Mutating a nanobody against a cyanobacterial helix-turn-helix protein

The target was a helix-turn-helix domain protein from Cyanobacteriota: MGKAGKALKQVLETYSISQNKLAVTMGTGRPNVHRWVNEMTDPVADTLLEIRDALKKINPAAADEFIRLYLGDADHDE

The starting nanobody, numbered sequentially along its chain, was: EVQLLESGGGLVQPGGSLRLSCAASGRTSGIVAMAWFRQAPGKERELVSEINRRGKTLYADSVKGRFTISRDNSKNTLYLQMNSLKPEDTAVYYCNAQQYVDNREYDYWGQGTLVTVSS

The two are predicted to dock like this:
Amino acid sequence: MGKAGKALKQVLETYSISQNKLAVTMGTGRPNVHRWVNEMTDPVADTLLEIRDALKKINPAAADEFIRLYLGDADHDE
Amino acid sequence: EVQLLESGGGLVQPGGSLRLSCAASGRTSGIVAMAWFRQAPGKERELVSEINRRGKTLYADSVKGRFTISRDNSKNTLYLQMNSLKPEDTAVYYCNAQQYVDNREYDYWGQGTLVTVSS
Repeated sequence: MGKAGKALKQVLETYSISQNKLAVTMGTGRPNVHRWVNEMTDPVADTLLEIRDALKKINPAAADEFIRLYLGDADHDE
Repeated sequence: EVQLLESGGGLVQPGGSLRLSCAASGRTSGIVAMAWFRQAPGKERELVSEINRRGKTLYADSVKGRFTISRDNSKNTLYLQMNSLKPEDTAVYYCNAQQYVDNREYDYWGQGTLVTVSS
């Protein structure tokens, strides 16, 4: 599916966050981040929360945008 | 845990070919992607090529058209066919695998195999 990878790629580009910086902040191997961004593999559900939390440490706006892109407008008030 | 063992490195002249192998052993269920990286002296480790469970591949621009990644699922073995080798391909080549176990992602490295391309 790769929806999380698409969202992550866009956020890292928009906010100029390197894949290595995200990997170090999360405590994961850089190859895992590269795989998500290139849609080779998908993060597991618990890892989505770790991605958001790491982005929040780096730039809270990036974390908010990641969630918005991943979930789309599902949480938008009707 | 997964163990990765690379083989097939050696000394080869420019224009020559080598085939690298990476055998995965141990608890190999849940491996979802495998890749080759390389590190030349004084340089950072870089991705060479990757393949996932669905057969999707990626190649570094510097090796496109010369290198081919493949895997044999029946043997849990990853291959890298390297053709038209150049001195710039001289590096230690490492295998890396991503595994999903217990709702987490892990990755593993092999010990590396040396490729030297020299006249």

Every structure and effect described here came from a computed prediction of the interface, not from measurement.

The first round combined Glu50→Tyr, Ile51→Leu and Asn96→Trp. Honestly, the modelled mutant looked like a big step backward. In the parent, Glu50 in CDR2 formed a salt bridge with the target's Arg35, Asn96 in CDR3 hydrogen-bonded to the same arginine, and Ile51 only grazed the target. The mutant could not be placed reliably, so I can only infer that bulky aromatics made poor partners for that charge. The starting design stayed.

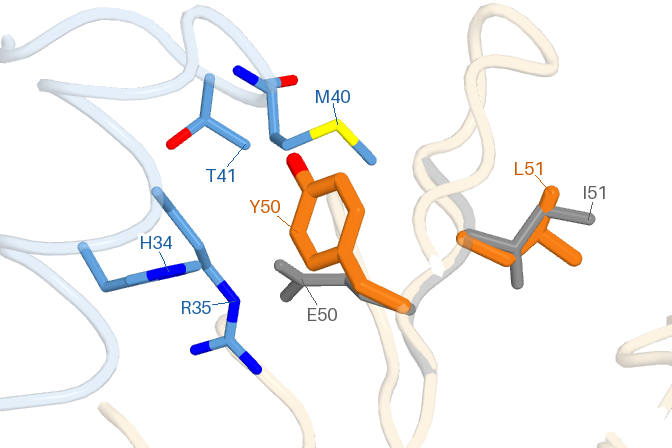
Glu50→Tyr and Ile51→Leu overlaid on the parent's pose near target Arg35 and Met40, with old side chains gray, new ones orange and target residues blue. These views use one predicted model apiece and draw its polar contacts as dashes; the discussion ignores those that don't recur across predictions.

When Ala33→Pro, Leu58→Met and Gln98→Glu were applied, contact with the target was predicted to weaken sharply. Ala33 in CDR1 had rested against target Arg35, Leu58 in CDR2 against target Asn38 and Met40, and Gln98 in CDR3 had hydrogen-bonded to target Asn32 and Thr41. No convincing complex emerged. Proline may have strained the backbone, or glutamate may have lacked a hydrogen-bond donor that glutamine supplied.

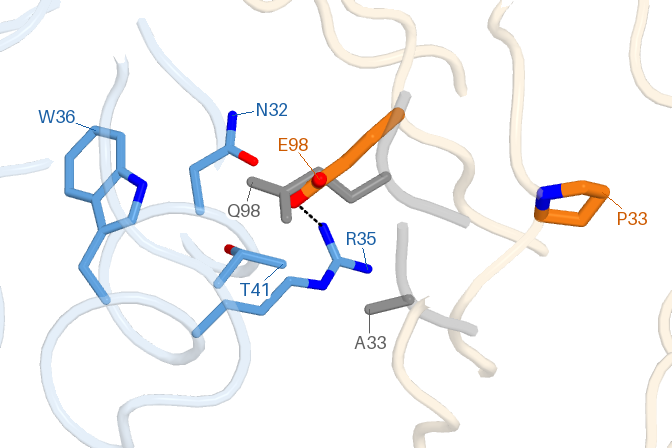
Gln98→Glu and Ala33→Pro beside target Asn32, Arg35 and Thr41.

In the variant with Leu58→Val, Tyr100→Lys and Asp102→Gly, predicted recognition of the target was far poorer. Tyr100 in CDR3 had lain against target Val44 and bonded to the backbone of target Asp42, while Asp102 had no steady partner. The new arrangement was uncertain, but valine might have fallen short of target Met40, and glycine might have loosened the loop.

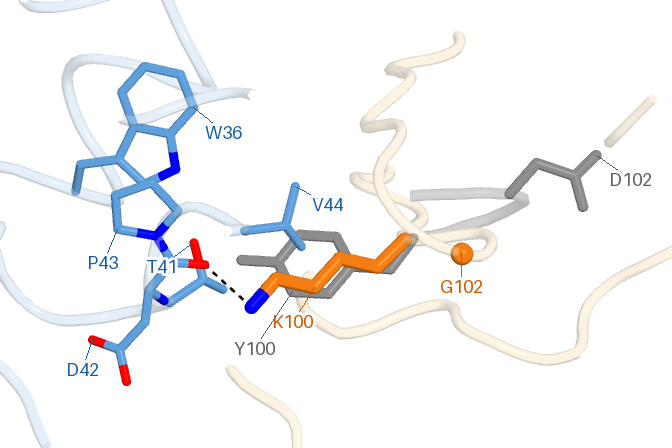
Tyr100→Lys and Asp102→Gly with target Asp42 and Val44.

Next to the parent, the variant carrying Gln98→Asn, Asn103→Gly and Arg104→Lys in CDR3 was predicted to bind much worse. Its position was unresolved. Asparagine is one carbon shorter than glutamine and perhaps could not span target Asn32 and Thr41. Glycine also removed the side chain of Asn103, which had hydrogen-bonded to target Asp46, whereas Arg104 had made only marginal contact.

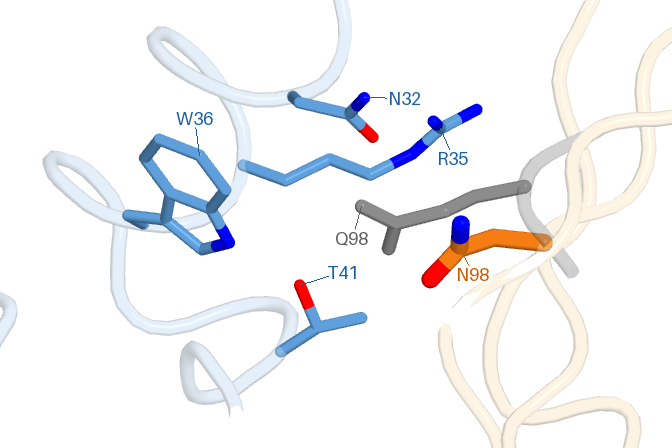
Gln98→Asn among target Asn32, Arg35 and Thr41.

In silico, Asn96→Asp, Ala97→Trp and Gln98→Tyr together greatly lowered affinity for the target. These consecutive CDR3 residues had all been within reach of target Arg35. Aspartate could in principle suit an arginine, but I suspect the large rings crowded the site. There was no dependable structure to check, and the starting design remained the parent.

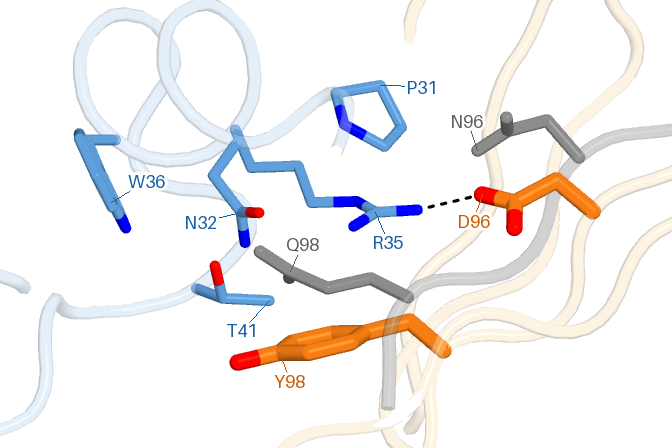
Gln98→Tyr and Asn96→Asp near target Pro31, Asn32 and Arg35.

With Val32→Thr, Glu50→Asn and Tyr100→Glu, affinity was estimated to be higher than the parent's. In CDR1, Thr32 only brushed target Thr41, where valine had packed. Asn50 replaced the salt bridge to target Arg35 with a hydrogen bond and stayed against target Met40. Glu100 kept contact with target Val44 but lost the backbone bond to target Asp42. These thinner contacts did not explain the gain. All three mutations were carried forward.

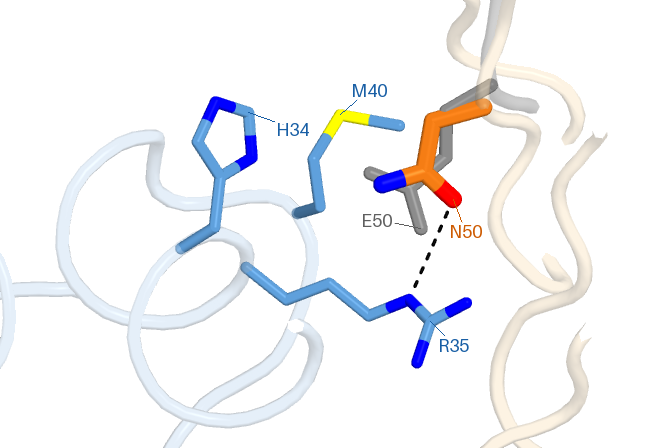
Glu50→Asn beside target His34, Arg35 and Met40.

The next round brought Ala33→Arg, Asn50→Ser and Arg104→Ala. Frankly, the prediction looked like a major setback, with no trustworthy placement. Arginine at 33 would have put a long, positive side chain beside target Arg35, and serine may have been too short to keep Asn50's hydrogen bond. Alanine also ruled out a salt bridge that Arg104 made in this parent with the target's own Glu50.

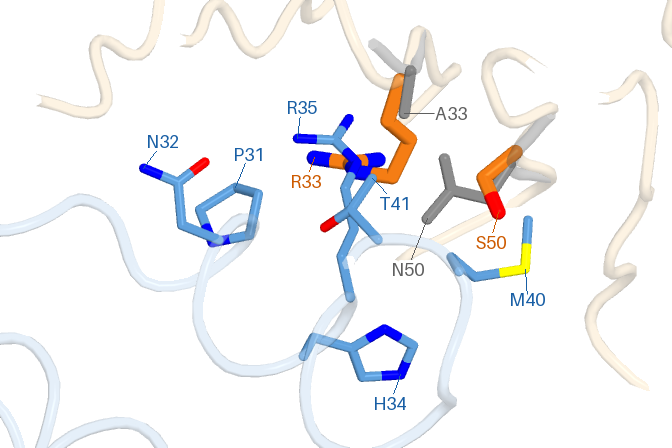
Ala33→Arg and Asn50→Ser overlaid on the parent's pose near target Arg35 and Met40.

Once Thr32→Val and Leu58→Ala were introduced, the hold on the target was expected to weaken greatly. Val32 regained its packing against target Thr41, but Ala58 lost target Asn38 and scarcely reached Met40. Farther away, hydrogen bonds from Gln98 to target Asn32 and from Glu105 to target Thr47 disappeared, as did Arg104's salt bridge. Leucine's bulk may have helped seat the whole nanobody, though neither mutation was tested alone. Neither was kept.

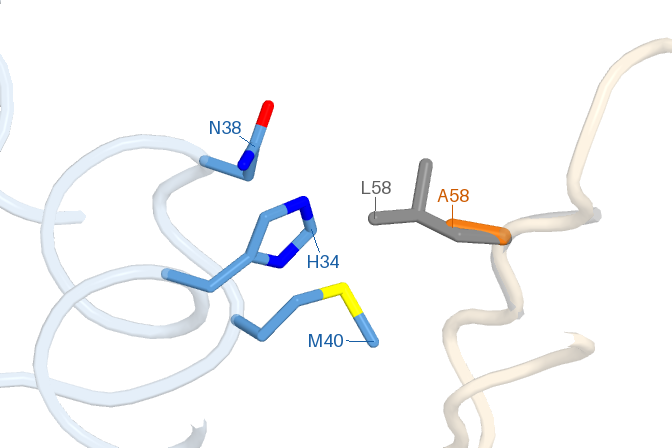
Leu58→Ala near target Asn38 and Met40.

In the variant with Asn50→Glu and Glu100→Ile, computed recognition of the target was better. The binder's Glu50 recovered its salt bridge to target Arg35, and Ile100 lay against target Val44, plausibly a more comfortable neighbor for a hydrocarbon than for a carboxylate. Either mutation, or both, could have supplied the gain. This became the parent, with Thr32 retained.

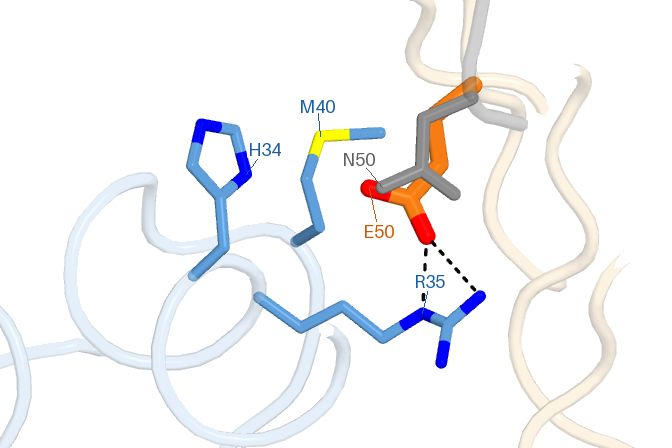
Asn50→Glu beside target His34, Arg35 and Met40.

Compared with that parent, the variant with Thr32→Val, Gln98→Asn and Arg104→Lys was modelled as binding far worse, and its orientation was unclear. Thr32 and Arg104 had been peripheral, so my suspicion fell again on shortening Gln98, which had bonded to target Asn32 and Thr41 while leaning on Arg35. But Arg104→Lys accompanied that shortening both times, so their effects could not be separated.

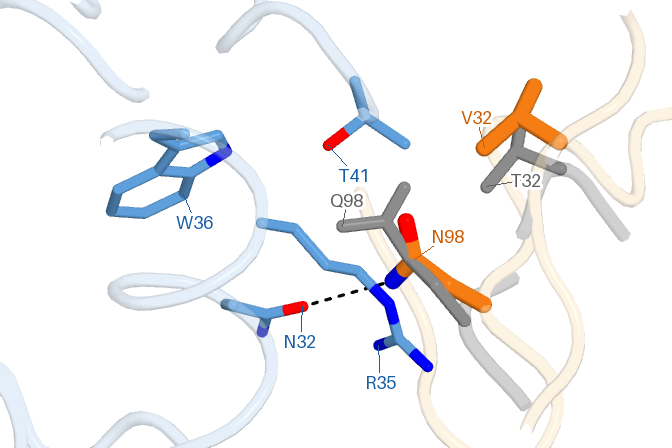
Gln98→Asn and Thr32→Val near target Asn32, Arg35 and Thr41.

In silico, Lys56→Asn and Ala97→Glu reduced affinity substantially. Lys56 in CDR2 had lain along target Met40, which the shorter asparagine hardly reached. Glu97 only skimmed target Arg35, as alanine had, so it may have brought the cost of a confined charge without the reward of a salt bridge. The binder's Asp107 gained contact with target Pro31, but the parent stood.

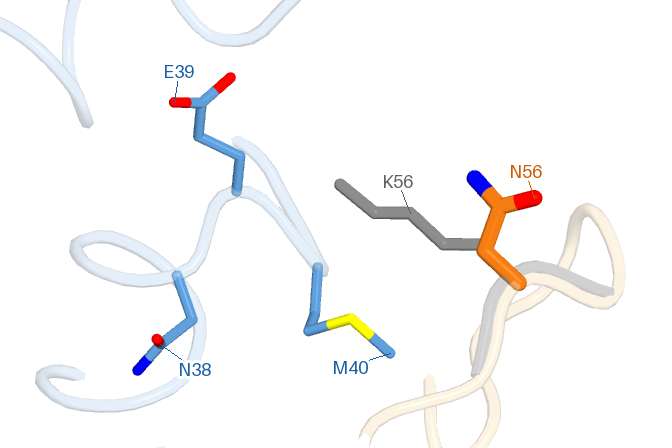
Lys56→Asn near target Asn38, Glu39 and Met40.

For Asn96→Trp with Glu105→Ser, estimated affinity fell far below the parent's. Glu105 in CDR3 had nestled against target Trp36, Val44 and Thr47, hydrogen-bonding to Thr47 and the Val44 backbone. Serine probably could not reach as far, and tryptophan may have crowded the spot Asn96 occupied by target Pro31 and Arg35. No reliable complex was available to settle the matter.

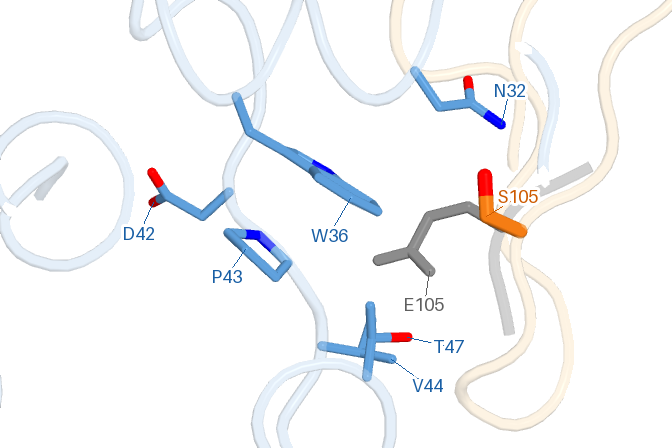
Glu105→Ser overlaid on the parent's pose near target Trp36, Val44 and Thr47.

Then came Thr32→Asp, Glu50→Leu and Asn96→Leu. Honestly, this mutant looked much worse in the prediction, which left its placement in doubt. Leucines could provide neither the salt bridge nor the side-chain hydrogen bond to target Arg35, presumably leaving its charge poorly satisfied. Aspartate meanwhile added a charge at the rim, near target Thr41.

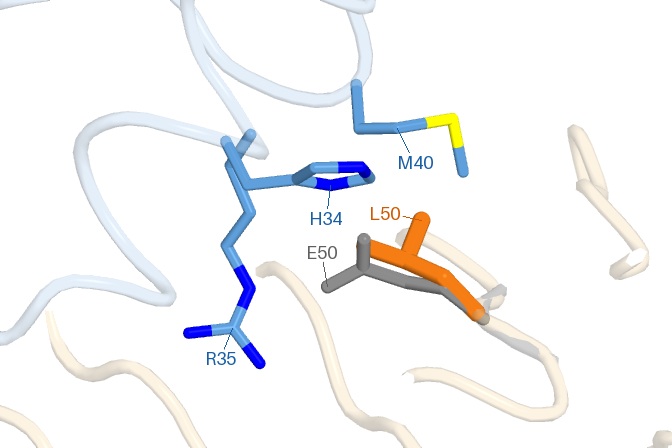
Glu50→Leu overlaid on the parent's pose near target Arg35 and Met40.

When Ala97→Asp and Arg104→Lys were applied, binding was predicted to weaken, plainly though not drastically. Asp97 merely grazed target Arg35, and Lys104 made only glancing contacts with the target's Val44, Thr47 and Glu50. The binder's Asp107 picked up target Pro31, but Gln98 lost its hydrogen bond to target Thr41, perhaps disturbed by the new charge next door. The parent was unchanged.

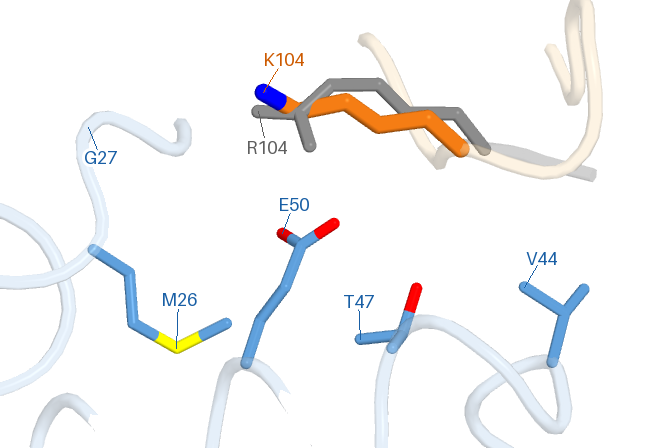
Arg104→Lys near the target's Val44, Thr47 and Glu50.

In the variant with Gln98→Thr, Glu105→Gln and Tyr106→Asn, modelled recognition was much poorer, with no well-defined complex. Threonine probably lacked Gln98's reach, and glutamine at 105 may have accepted hydrogen bonds from target Val44 and Thr47 less readily than a carboxylate. Tyr106, also in CDR3, had only brushed target Asn32.

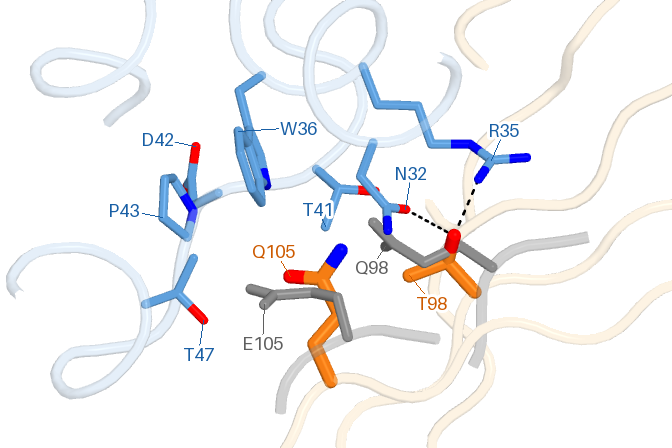
Glu105→Gln and Gln98→Thr near target Asn32, Trp36, Thr41 and Thr47.

Next to the parent, the variant with Ala33→Leu, Asn52→Ile and Glu105→Val was expected to bind far worse. Asn52 in CDR2 had hydrogen-bonded to the backbone of target Met40, and hydrocarbon side chains could replace neither that bond nor those of Glu105. Leucine may also have crowded target Arg35, although the geometry was too uncertain to say.

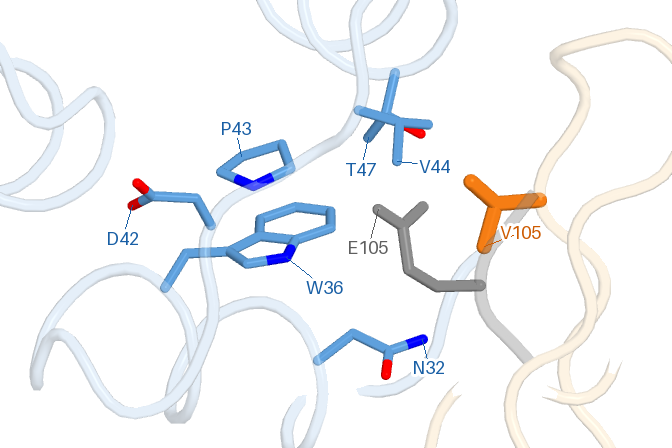
Glu105→Val near target Trp36, Val44 and Thr47.

The best design overall came from the ninth round and differed from the start by Val32→Thr and Tyr100→Ile. It was predicted to bind far better than the starting nanobody, with moderate confidence in the modelled interface.

Its sequence was: EVQLLESGGGLVQPGGSLRLSCAASGRTSGITAMAWFRQAPGKERELVSEINRRGKTLYADSVKGRFTISRDNSKNTLYLQMNSLKPEDTAVYYCNAQQIVDNREYDYWGQGTLVTVSS

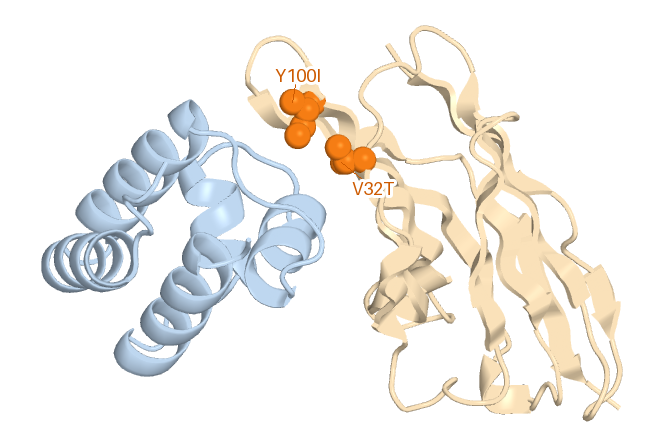
The final complex, with the target pale blue, the binder pale orange, and the Val32→Thr and Tyr100→Ile side chains as orange spheres.

So what did this target want? The predictions favored polar partners for its Arg35, namely glutamate at binder position 50, where asparagine also served, and Asn96, with a small Ala33 alongside. They favored the reach of Gln98 toward target Asn32 and Thr41 and of Glu105 toward target Val44 and Thr47, supported by hydrogen bonds from Asn52 and Asn103. Packing came from Lys56 and Leu58 on target Met40, and from the unmutated framework residues Phe37 and Trp109 on target Pro31. An aliphatic Ile100 against target Val44 was favored together with Thr32 at the rim.

The predictions disfavored combinations that put bulky, greasy or positive side chains around target Arg35, shortened binder residues 58, 98 or 105, or placed an acid at 97. Because every round changed several residues, each of these preferences remained an inference about the individual position.